# Reading an antibody interface with a bacterial acylphosphatase

The starting design is an antibody Fv whose loops sit across strands and an adjoining helix of a bacterial acylphosphatase. Every structure here is predicted, and every change in binding is computed rather than measured.

Target: MDLKVRKHIYFYGRVQGVGFRYYAVQKAGQLGLAGWVRNRYDGSVEMEVEGAETDIDQMILFLQNRTYIWIEDMRVKSMSLEGEYGFYEREDE

Starting design: VH: QVQLVQSGAEVKKPGASVKVSCKAFGYDFTGKIIHWVRQAPGQGLEWVGWIFPYLAITNYAQKFQGRVTMTRDTSISTAYMELSRLRSDDTAVYYCARVNVRRGLFRGFAYWGQGTMVTVSS VL: DIQMTQSPSSVSASVGDRVTIACRASQSINKYLNWYQQRPGKAPQLLIYAASSLHSGVPSRFSGSGSGTDFTLTINSLQPEDFATYYCQQYKGKRLTFGGGTKLEIK

Here is the predicted structure of the unmutated complex.
Amino acid sequence: MDLKVRKHIYFYGRVQGVGFRYYAVQKAGQLGLAGWVRNRYDGSVEMEVEGAETDIDQMILFLQNRTYIWIEDMRVKSMSLEGEYGFYEREDE
Amino acid sequence: QVQLVQSGAEVKKPGASVKVSCKAFGYDFTGKIIHWVRQAPGQGLEWVGWIFPYLAITNYAQKFQGRVTMTRDTSISTAYMELSRLRSDDTAVYYCARVNVRRGLFRGFAYWGQGTMVTVSS
Amino acid sequence: DIQMTQSPSSVSASVGDRVTIACRASQSINKYLNWYQQRPGKAPQLLIYAASSLHSGVPSRFSGSGSGTDFTLTINSLQPEDFATYYCQQYKGKRLTFGGGTKLEIK
Repeated sequence: MDLKVRKHIYFYGRVQGVGFRYYAVQKAGQLGLAGWVRNRYDGSVEMEVEGAETDIDQMILFLQNRTYIWIEDMRVKSMSLEGEYGFYEREDE
Repeated sequence: QVQLVQSGAEVKKPGASVKVSCKAFGYDFTGKIIHWVRQAPGQGLEWVGWIFPYLAITNYAQKFQGRVTMTRDTSISTAYMELSRLRSDDTAVYYCARVNVRRGLFRGFAYWGQGTMVTVSS
Repeated sequence: DIQMTQSPSSVSASVGDRVTIACRASQSINKYLNWYQQRPGKAPQLLIYAASSLHSGVPSRFSGSGSGTDFTLTINSLQPEDFATYYCQQYKGKRLTFGGGTKLEIK
């Protein structure tokens, strides 16, 4: 039985204007992850994601393997579960 | 302060392997890409590859595909580069370097290890 | 992979001179180009990122310009400590490459 975790993540590098949010929503939906993703004014992408840690890792691996996405710096904090469903684009910062 | 400290000089015979370490201090090791760059005596800089420590995701220069393996141990904040089937022309100083990403932009390699001399001789 | 060609391979100049070093990419790299200085026996040090932006602590006599395939590093009013080898480096893709280097010798 996989335990659920929730993570708050900032992605830096070539992460805006490269399909990041689109691929995140699609892959998170396939994996049954919950949370949201948005662009920030500083050029980073901000995400909260909830689900099995192995599924979260699979989504990050998928994103890093996209032709035009290049995650160079990633900052992760653990947070409390929220028990929500669905994964959506949130309004930009 | 951010610091990268590499393992000591190595002398190897052709056909052997070498594993160079790069211990990181002063930042969250798992989230930042580490690059490896080498320099043969009297020659220019040559990029070897990078590792993203979070999931050990790597990308290698085409010339090194099949001979280089980059790994890490997050419990001791250390990256490794292993080069196999060594030849005399692998003699070089090997550097690790950390990306500098500020405000979403890559700002080059601002942090370098001191270098590790690897000598391959019969 | 993207090839980077530097010219000249070496240059001699006097203190106070203006020196220009060229770097050419085999395909467009937009402004994804860095410049490094390497003094003998030392690790490289970042000078310029994104083709034209000075790294913190780098003297203003250094400047970079260019976009696409053609880039230059300019050193105004050359100082004795500028004796070094200079490298350009592209980061357009996930596989980086360096130029061959330009050795600057002080007359």

Numbering runs sequentially along each chain, not by an antibody scheme. Heavy-chain G31 and I33 form backbone hydrogen bonds with target M74 and E72, while heavy-chain CDR-H2 covers the helix bearing target D57 and Q64. The light chain meets target R14, W70 and the loop after that helix. Each trial mutates the working design, the best variant so far.

## The helix and neighboring strands

Trial 1 tests heavy-chain F52V + light-chain Y91F. The phenylalanine rests against target Q64, I71 and M74, and the tyrosine's backbone hydrogen-bonds to target R14. If this pair is engineered in, the target is predicted to find the antibody a far looser partner. No reliable pose emerges. Losing aromatic packing may be responsible, but the two effects cannot be separated.

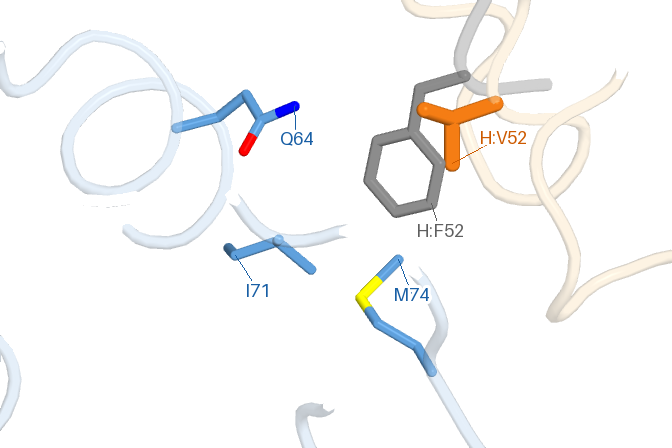
Heavy-chain F52V, with the old side chain gray, the new one orange, and target Q64, I71 and M74 blue. Here and below, any dashes link polar atoms that lie close in one sampled model; the text follows the consensus of the predictions, so the two can differ.

Trial 2 tests heavy-chain G31L + light-chain Y32N. The glycine bonds to the backbone of target M74, and the tyrosine lies against target R14. Benchmarked against the working design, the variant ranks lower for predicted binding. Leucine adds packing with target M74, and heavy-chain V101 reaches target Y12, but asparagine only grazes target R14. Either mutation could carry the cost.

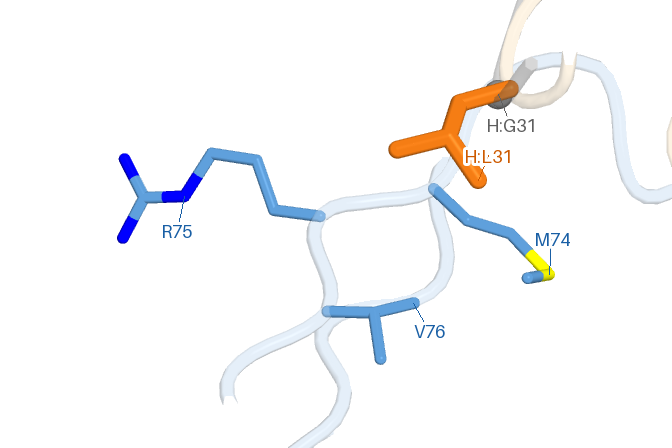
Heavy-chain G31L beside target M74, R75 and V76.

Trial 3 tests heavy-chain K32Q + L55H. The lysine forms a salt bridge with target D73, near target R75, and the leucine contacts target D57 and L61. The pair is likely a major setback. The variant cannot be placed reliably, perhaps because it gives up both a charge pair and nonpolar packing.

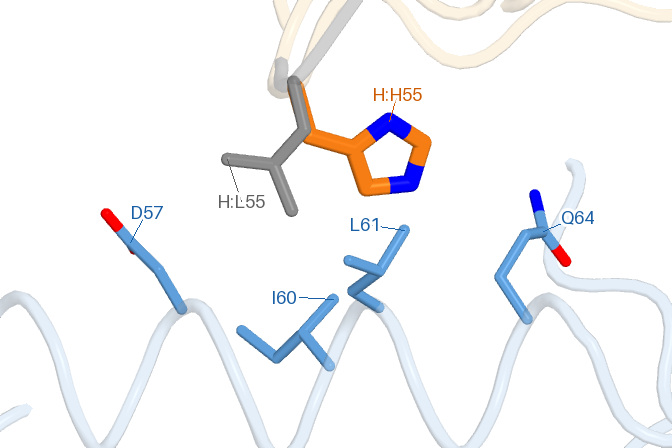
Heavy-chain L55H, overlaid on the earlier pose, with target D57, I60, L61 and Q64.

## CDR-H3 and CDR-H1

Trial 4 makes heavy-chain R103G, replacing an arginine that only brushes target D42. With this mutation, the target is expected to find the antibody a tighter partner. Glycine lies lightly against target Y12, G13 and D42, and heavy-chain V101 gains packing with target Y12. Shedding a bulky side chain may let the loop settle closer. The mutation joins the working design.

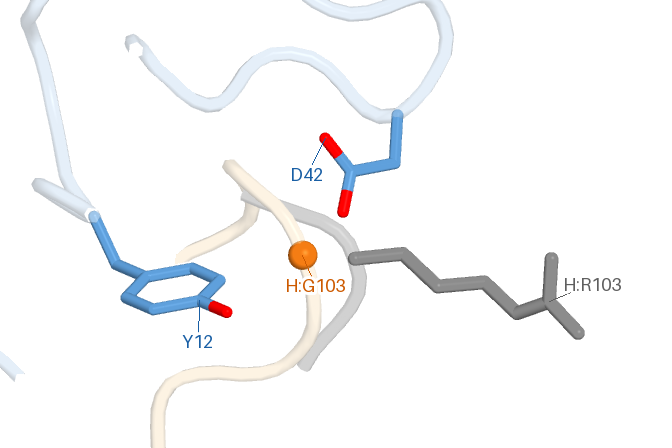
Heavy-chain R103G beside target Y12 and D42.

Trial 5, heavy-chain K32E, reverses the charge paired with target D73. Against the working design, it ranks far lower for predicted binding. There is no dependable pose to inspect, but glutamate would plausibly be repelled by target E72 and D73. Like the earlier glutamine, it also removes the positive charge.

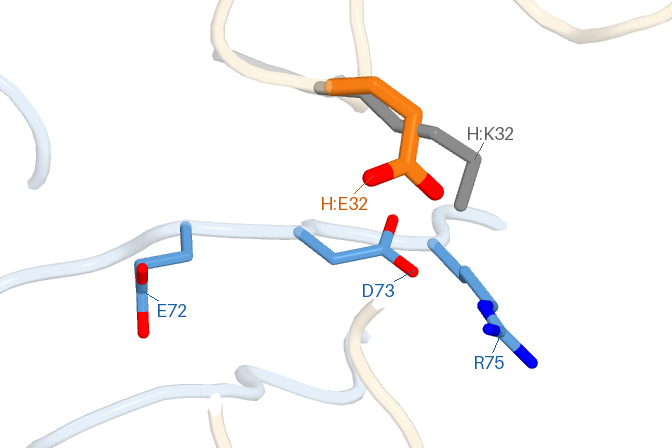
Heavy-chain K32E, overlaid on the earlier pose, with target E72, D73 and R75.

Trial 6 tests heavy-chain G31L alone, at the backbone bond to target M74. It is likely a setback. The bond survives and leucine packs against that methionine, while heavy-chain V101 reaches target D73. However, heavy-chain F52 loses target Q64, suggesting that the added bulk shifts neighboring loops.

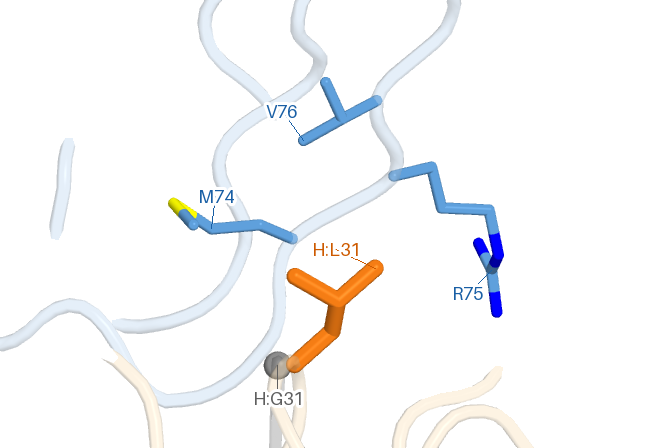
Heavy-chain G31L with target M74, R75 and V76.

## Around target W70 and its strand

Trial 7 combines heavy-chain V101I + light-chain K94M. The valine touches target Y12 and E72. The lysine hydrogen-bonds to the backbone of target Q64, R66 and I69 and lies along target W70. If both mutations are introduced, the target is predicted to find a much looser partner. Both new residues keep the packing, but the lysine's bonds vanish, as does the bond between heavy-chain G104 and target D42. These losses are the probable cause.

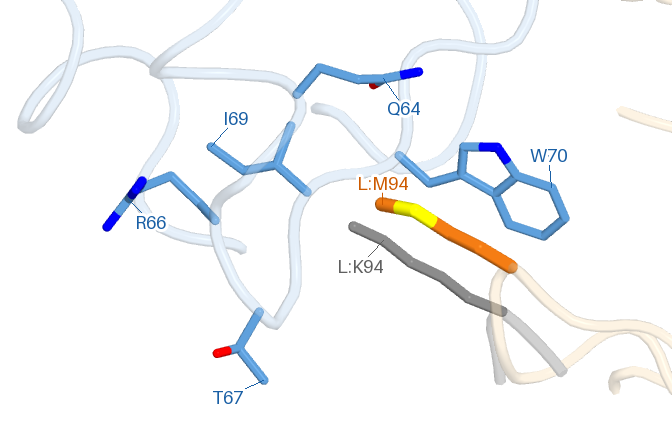
Light-chain K94M among target Q64, R66, T67, I69 and W70.

Trial 8, heavy-chain F106R, replaces a ring resting on target E72. It ranks about level with the working design for predicted binding and is not kept. The new arginine finds no lasting contact, but heavy-chain R107 forms a salt bridge with target E72, which may offset the lost packing.

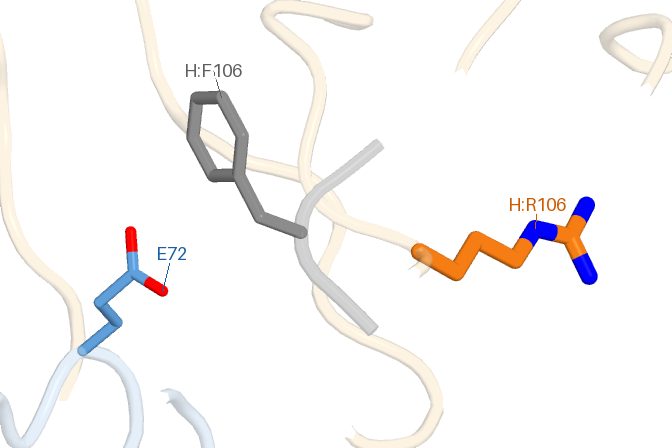
Heavy-chain F106R beside target E72.

Trial 9 makes heavy-chain Y54T. The tyrosine hydrogen-bonds to target D57 and packs against target I60 and M74. This is likely a severe setback. No trustworthy pose results. Threonine retains a hydroxyl but presumably lacks the reach to do either job.

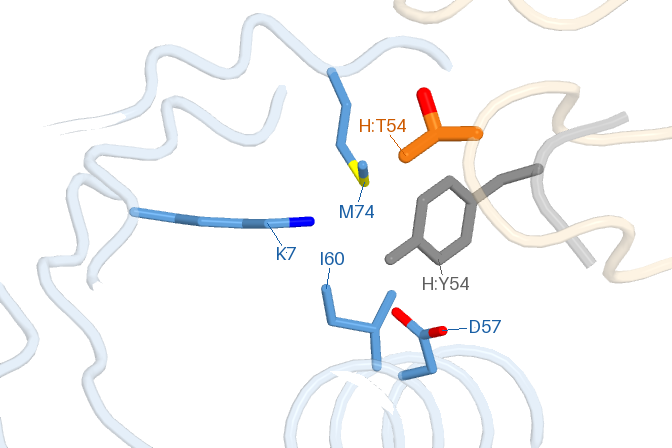
Heavy-chain Y54T with target K7, D57, I60 and M74.

Trial 10, heavy-chain F52L, revisits the ring lying against target Q64, I71 and M74. With leucine there, the target is expected to find a far looser partner. Leucine only skims those residues, and heavy-chain I33 and W50 lose target W70, although heavy-chain Y54 gains a hydrogen bond to target K7. Hydrophobicity alone seems insufficient: the site appears to need the ring's size and shape, consistent with the valine variant.

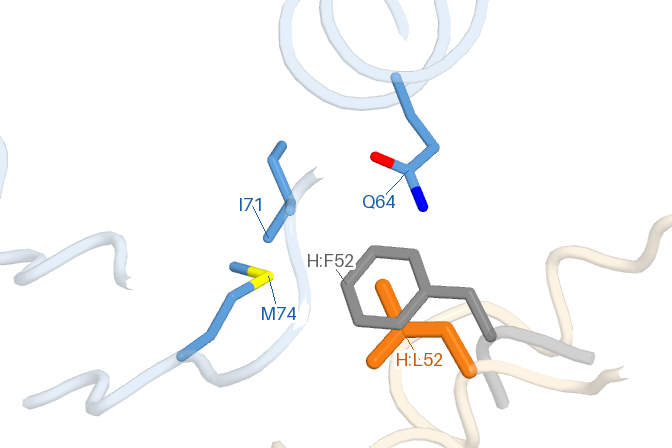
Heavy-chain F52L beside target Q64, I71 and M74.

Trial 11 isolates light-chain K94M, removing the amine that bonds to target Q64, R66 and I69. Compared with the working design, it ranks far lower for computed binding. Methionine still touches target W70, but its side chain cannot donate hydrogen bonds. Heavy-chain F52 also loses target Q64, and heavy-chain G104 its bond to target D42. The lysine probably anchors the wider interface, and its loss could suffice to explain trial 7.

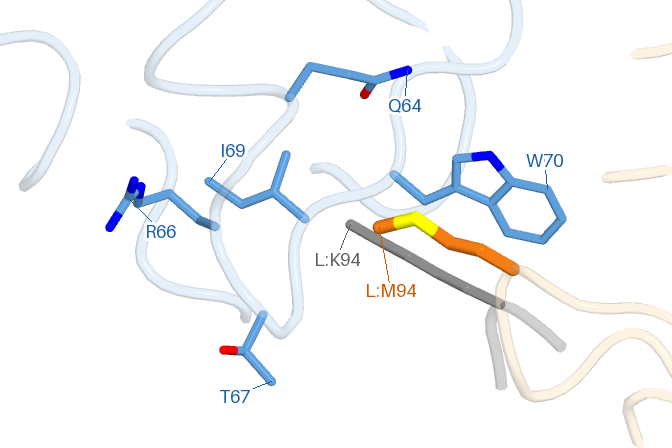
Light-chain K94M with target Q64, R66, T67, I69 and W70.

## Target R14 and its surroundings

Trial 12 tests light-chain Y91D + K92R. Both original residues hydrogen-bond to target R14 through their backbones. The pair is likely a large improvement. Those bonds persist, and aspartate adds a salt bridge to the same arginine. Heavy-chain F106 gains packing with target G13, R14 and W70, while heavy-chain I33 loses that tryptophan. Charge pairing is a plausible explanation, though neither mutation is tested alone. Both enter the working design.

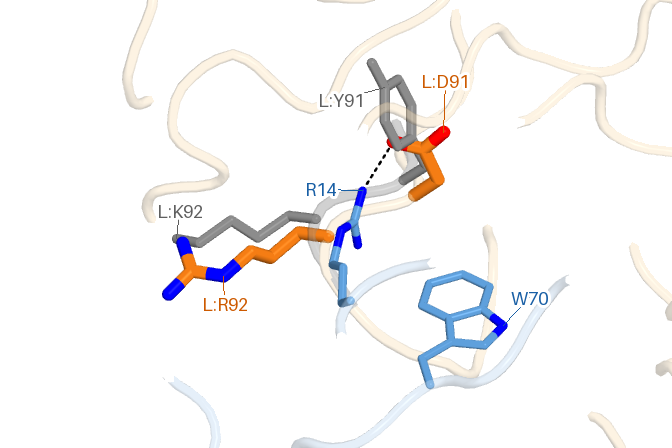
Light-chain Y91D + K92R beside target R14 and W70.

Trial 13 combines heavy-chain I33A + light-chain Y32N. The isoleucine packs against target E72 and bonds to its backbone, while the tyrosine covers target R14. If both are replaced, the target is predicted to find a much looser partner. Alanine keeps only the backbone bond, asparagine hardly reaches target R14, and CDR-H2 loses some helix packing. The smaller side chains probably leave gaps, with each one's share unknown.

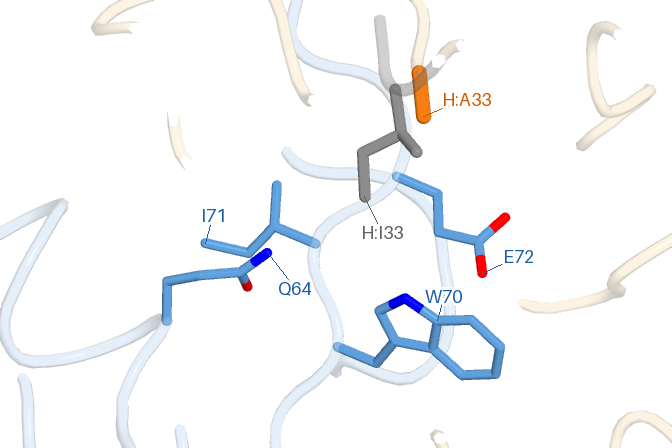
Heavy-chain I33A with target Q64, W70, I71 and E72.

Trial 14 tests heavy-chain G103S + light-chain G93D. The first glycine now bonds to the backbone of target G13, and the second brushes target R14 and W70. The variant ranks below the working design for predicted binding. Serine loses that bond and aspartate gains no firm contact. Together with trial 4, this suggests that heavy-chain position 103 suits glycine's flexibility, though the aspartate may also contribute.

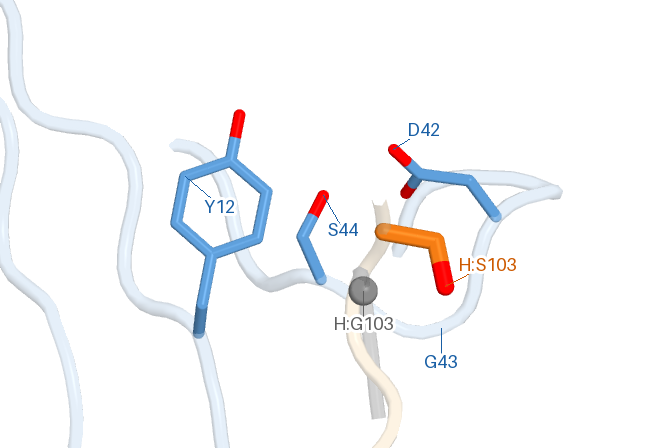
Heavy-chain G103S near target Y12, D42, G43 and S44.

Trial 15, heavy-chain G104Y, replaces a glycine bonded to the backbone of target D42. It is likely a setback. The bond disappears, and tyrosine makes only glancing contact with target G13, R14, D42 and G43. The ring may keep the two backbones apart.

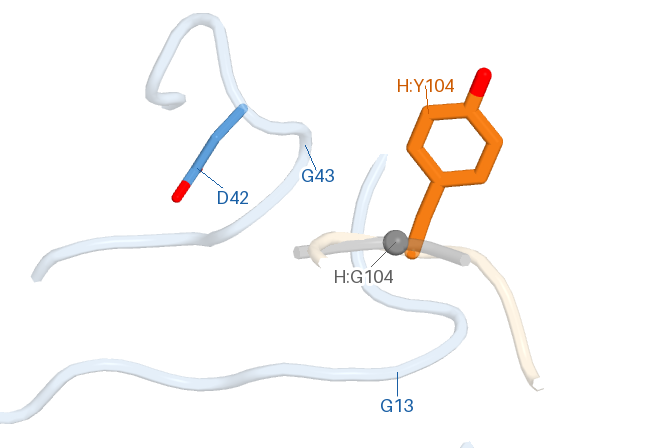
Heavy-chain G104Y near target G13, D42 and G43.

## Along target E72 to M74

Trial 16 makes heavy-chain V99M, where valine packs against target E72. With this mutation, the target is expected to find a tighter partner. Methionine touches the same residue, so the contacts do not explain the gain, although a longer, flexible side chain might fit more snugly. The working design takes it on.

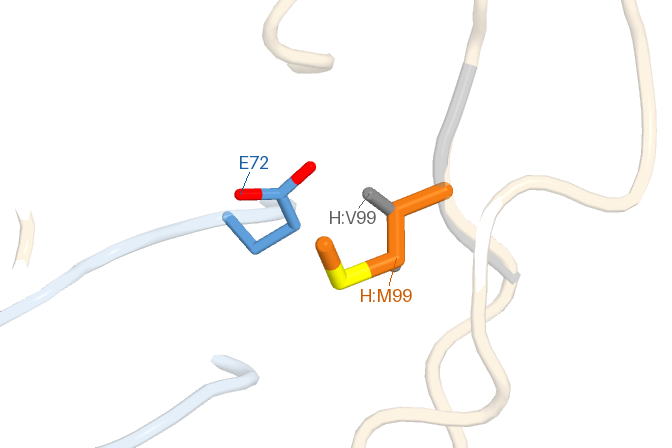
Heavy-chain V99M beside target E72.

Trial 17, heavy-chain G31N, returns to the glycine bonded to target M74. Benchmarked against the working design, it ranks about equally for predicted binding and is not kept. Asparagine preserves the bond and packs against that methionine, while light-chain K94 adds contact with target I69. This position seems to tolerate a compact polar side chain better than leucine.

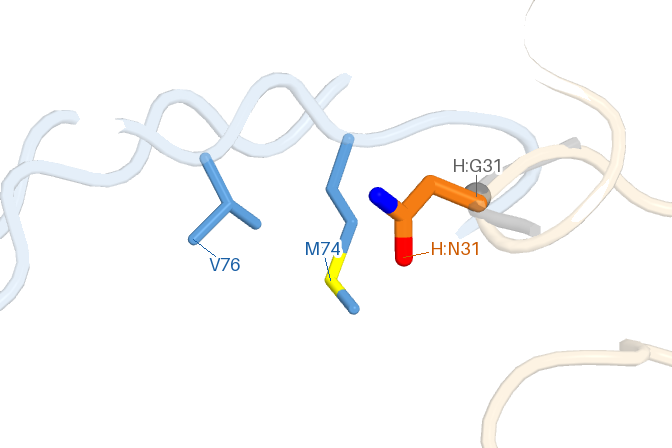
Heavy-chain G31N beside target M74 and V76.

## The whole interface

The best design carries heavy-chain R103G + V99M and light-chain Y91D + K92R. It ranks far above the start for predicted binding, with a confidently modelled interface.

Final design: VH: QVQLVQSGAEVKKPGASVKVSCKAFGYDFTGKIIHWVRQAPGQGLEWVGWIFPYLAITNYAQKFQGRVTMTRDTSISTAYMELSRLRSDDTAVYYCARMNVRGGLFRGFAYWGQGTMVTVSS VL: DIQMTQSPSSVSASVGDRVTIACRASQSINKYLNWYQQRPGKAPQLLIYAASSLHSGVPSRFSGSGSGTDFTLTINSLQPEDFATYYCQQDRGKRLTFGGGTKLEIK

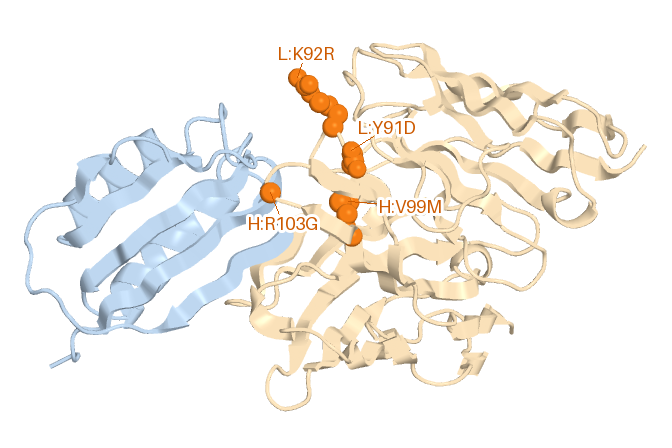
The final complex, with the target pale blue, the antibody pale orange, and side chains that differ from the start as orange spheres.

The predictions favor aromatic rings at heavy-chain 52 and 54, between the target's helix and strand, and lysine at light-chain 94 to bond with the target's backbone. They favor complementary charges: lysine at heavy-chain 32 near target D73, and aspartate at light-chain 91 facing target R14, tested only alongside light-chain R92. Methionine is preferred over valine at heavy-chain 99, and glycines at heavy-chain 103 and 104 appear to let the backbones meet.

They disfavor leucine at heavy-chain 31, an acid at heavy-chain 32, bulk at those CDR-H3 glycines, and shrinking heavy-chain I33 and light-chain Y32 together. An added contact is not enough to improve predicted binding, especially when existing packing or hydrogen bonds are lost.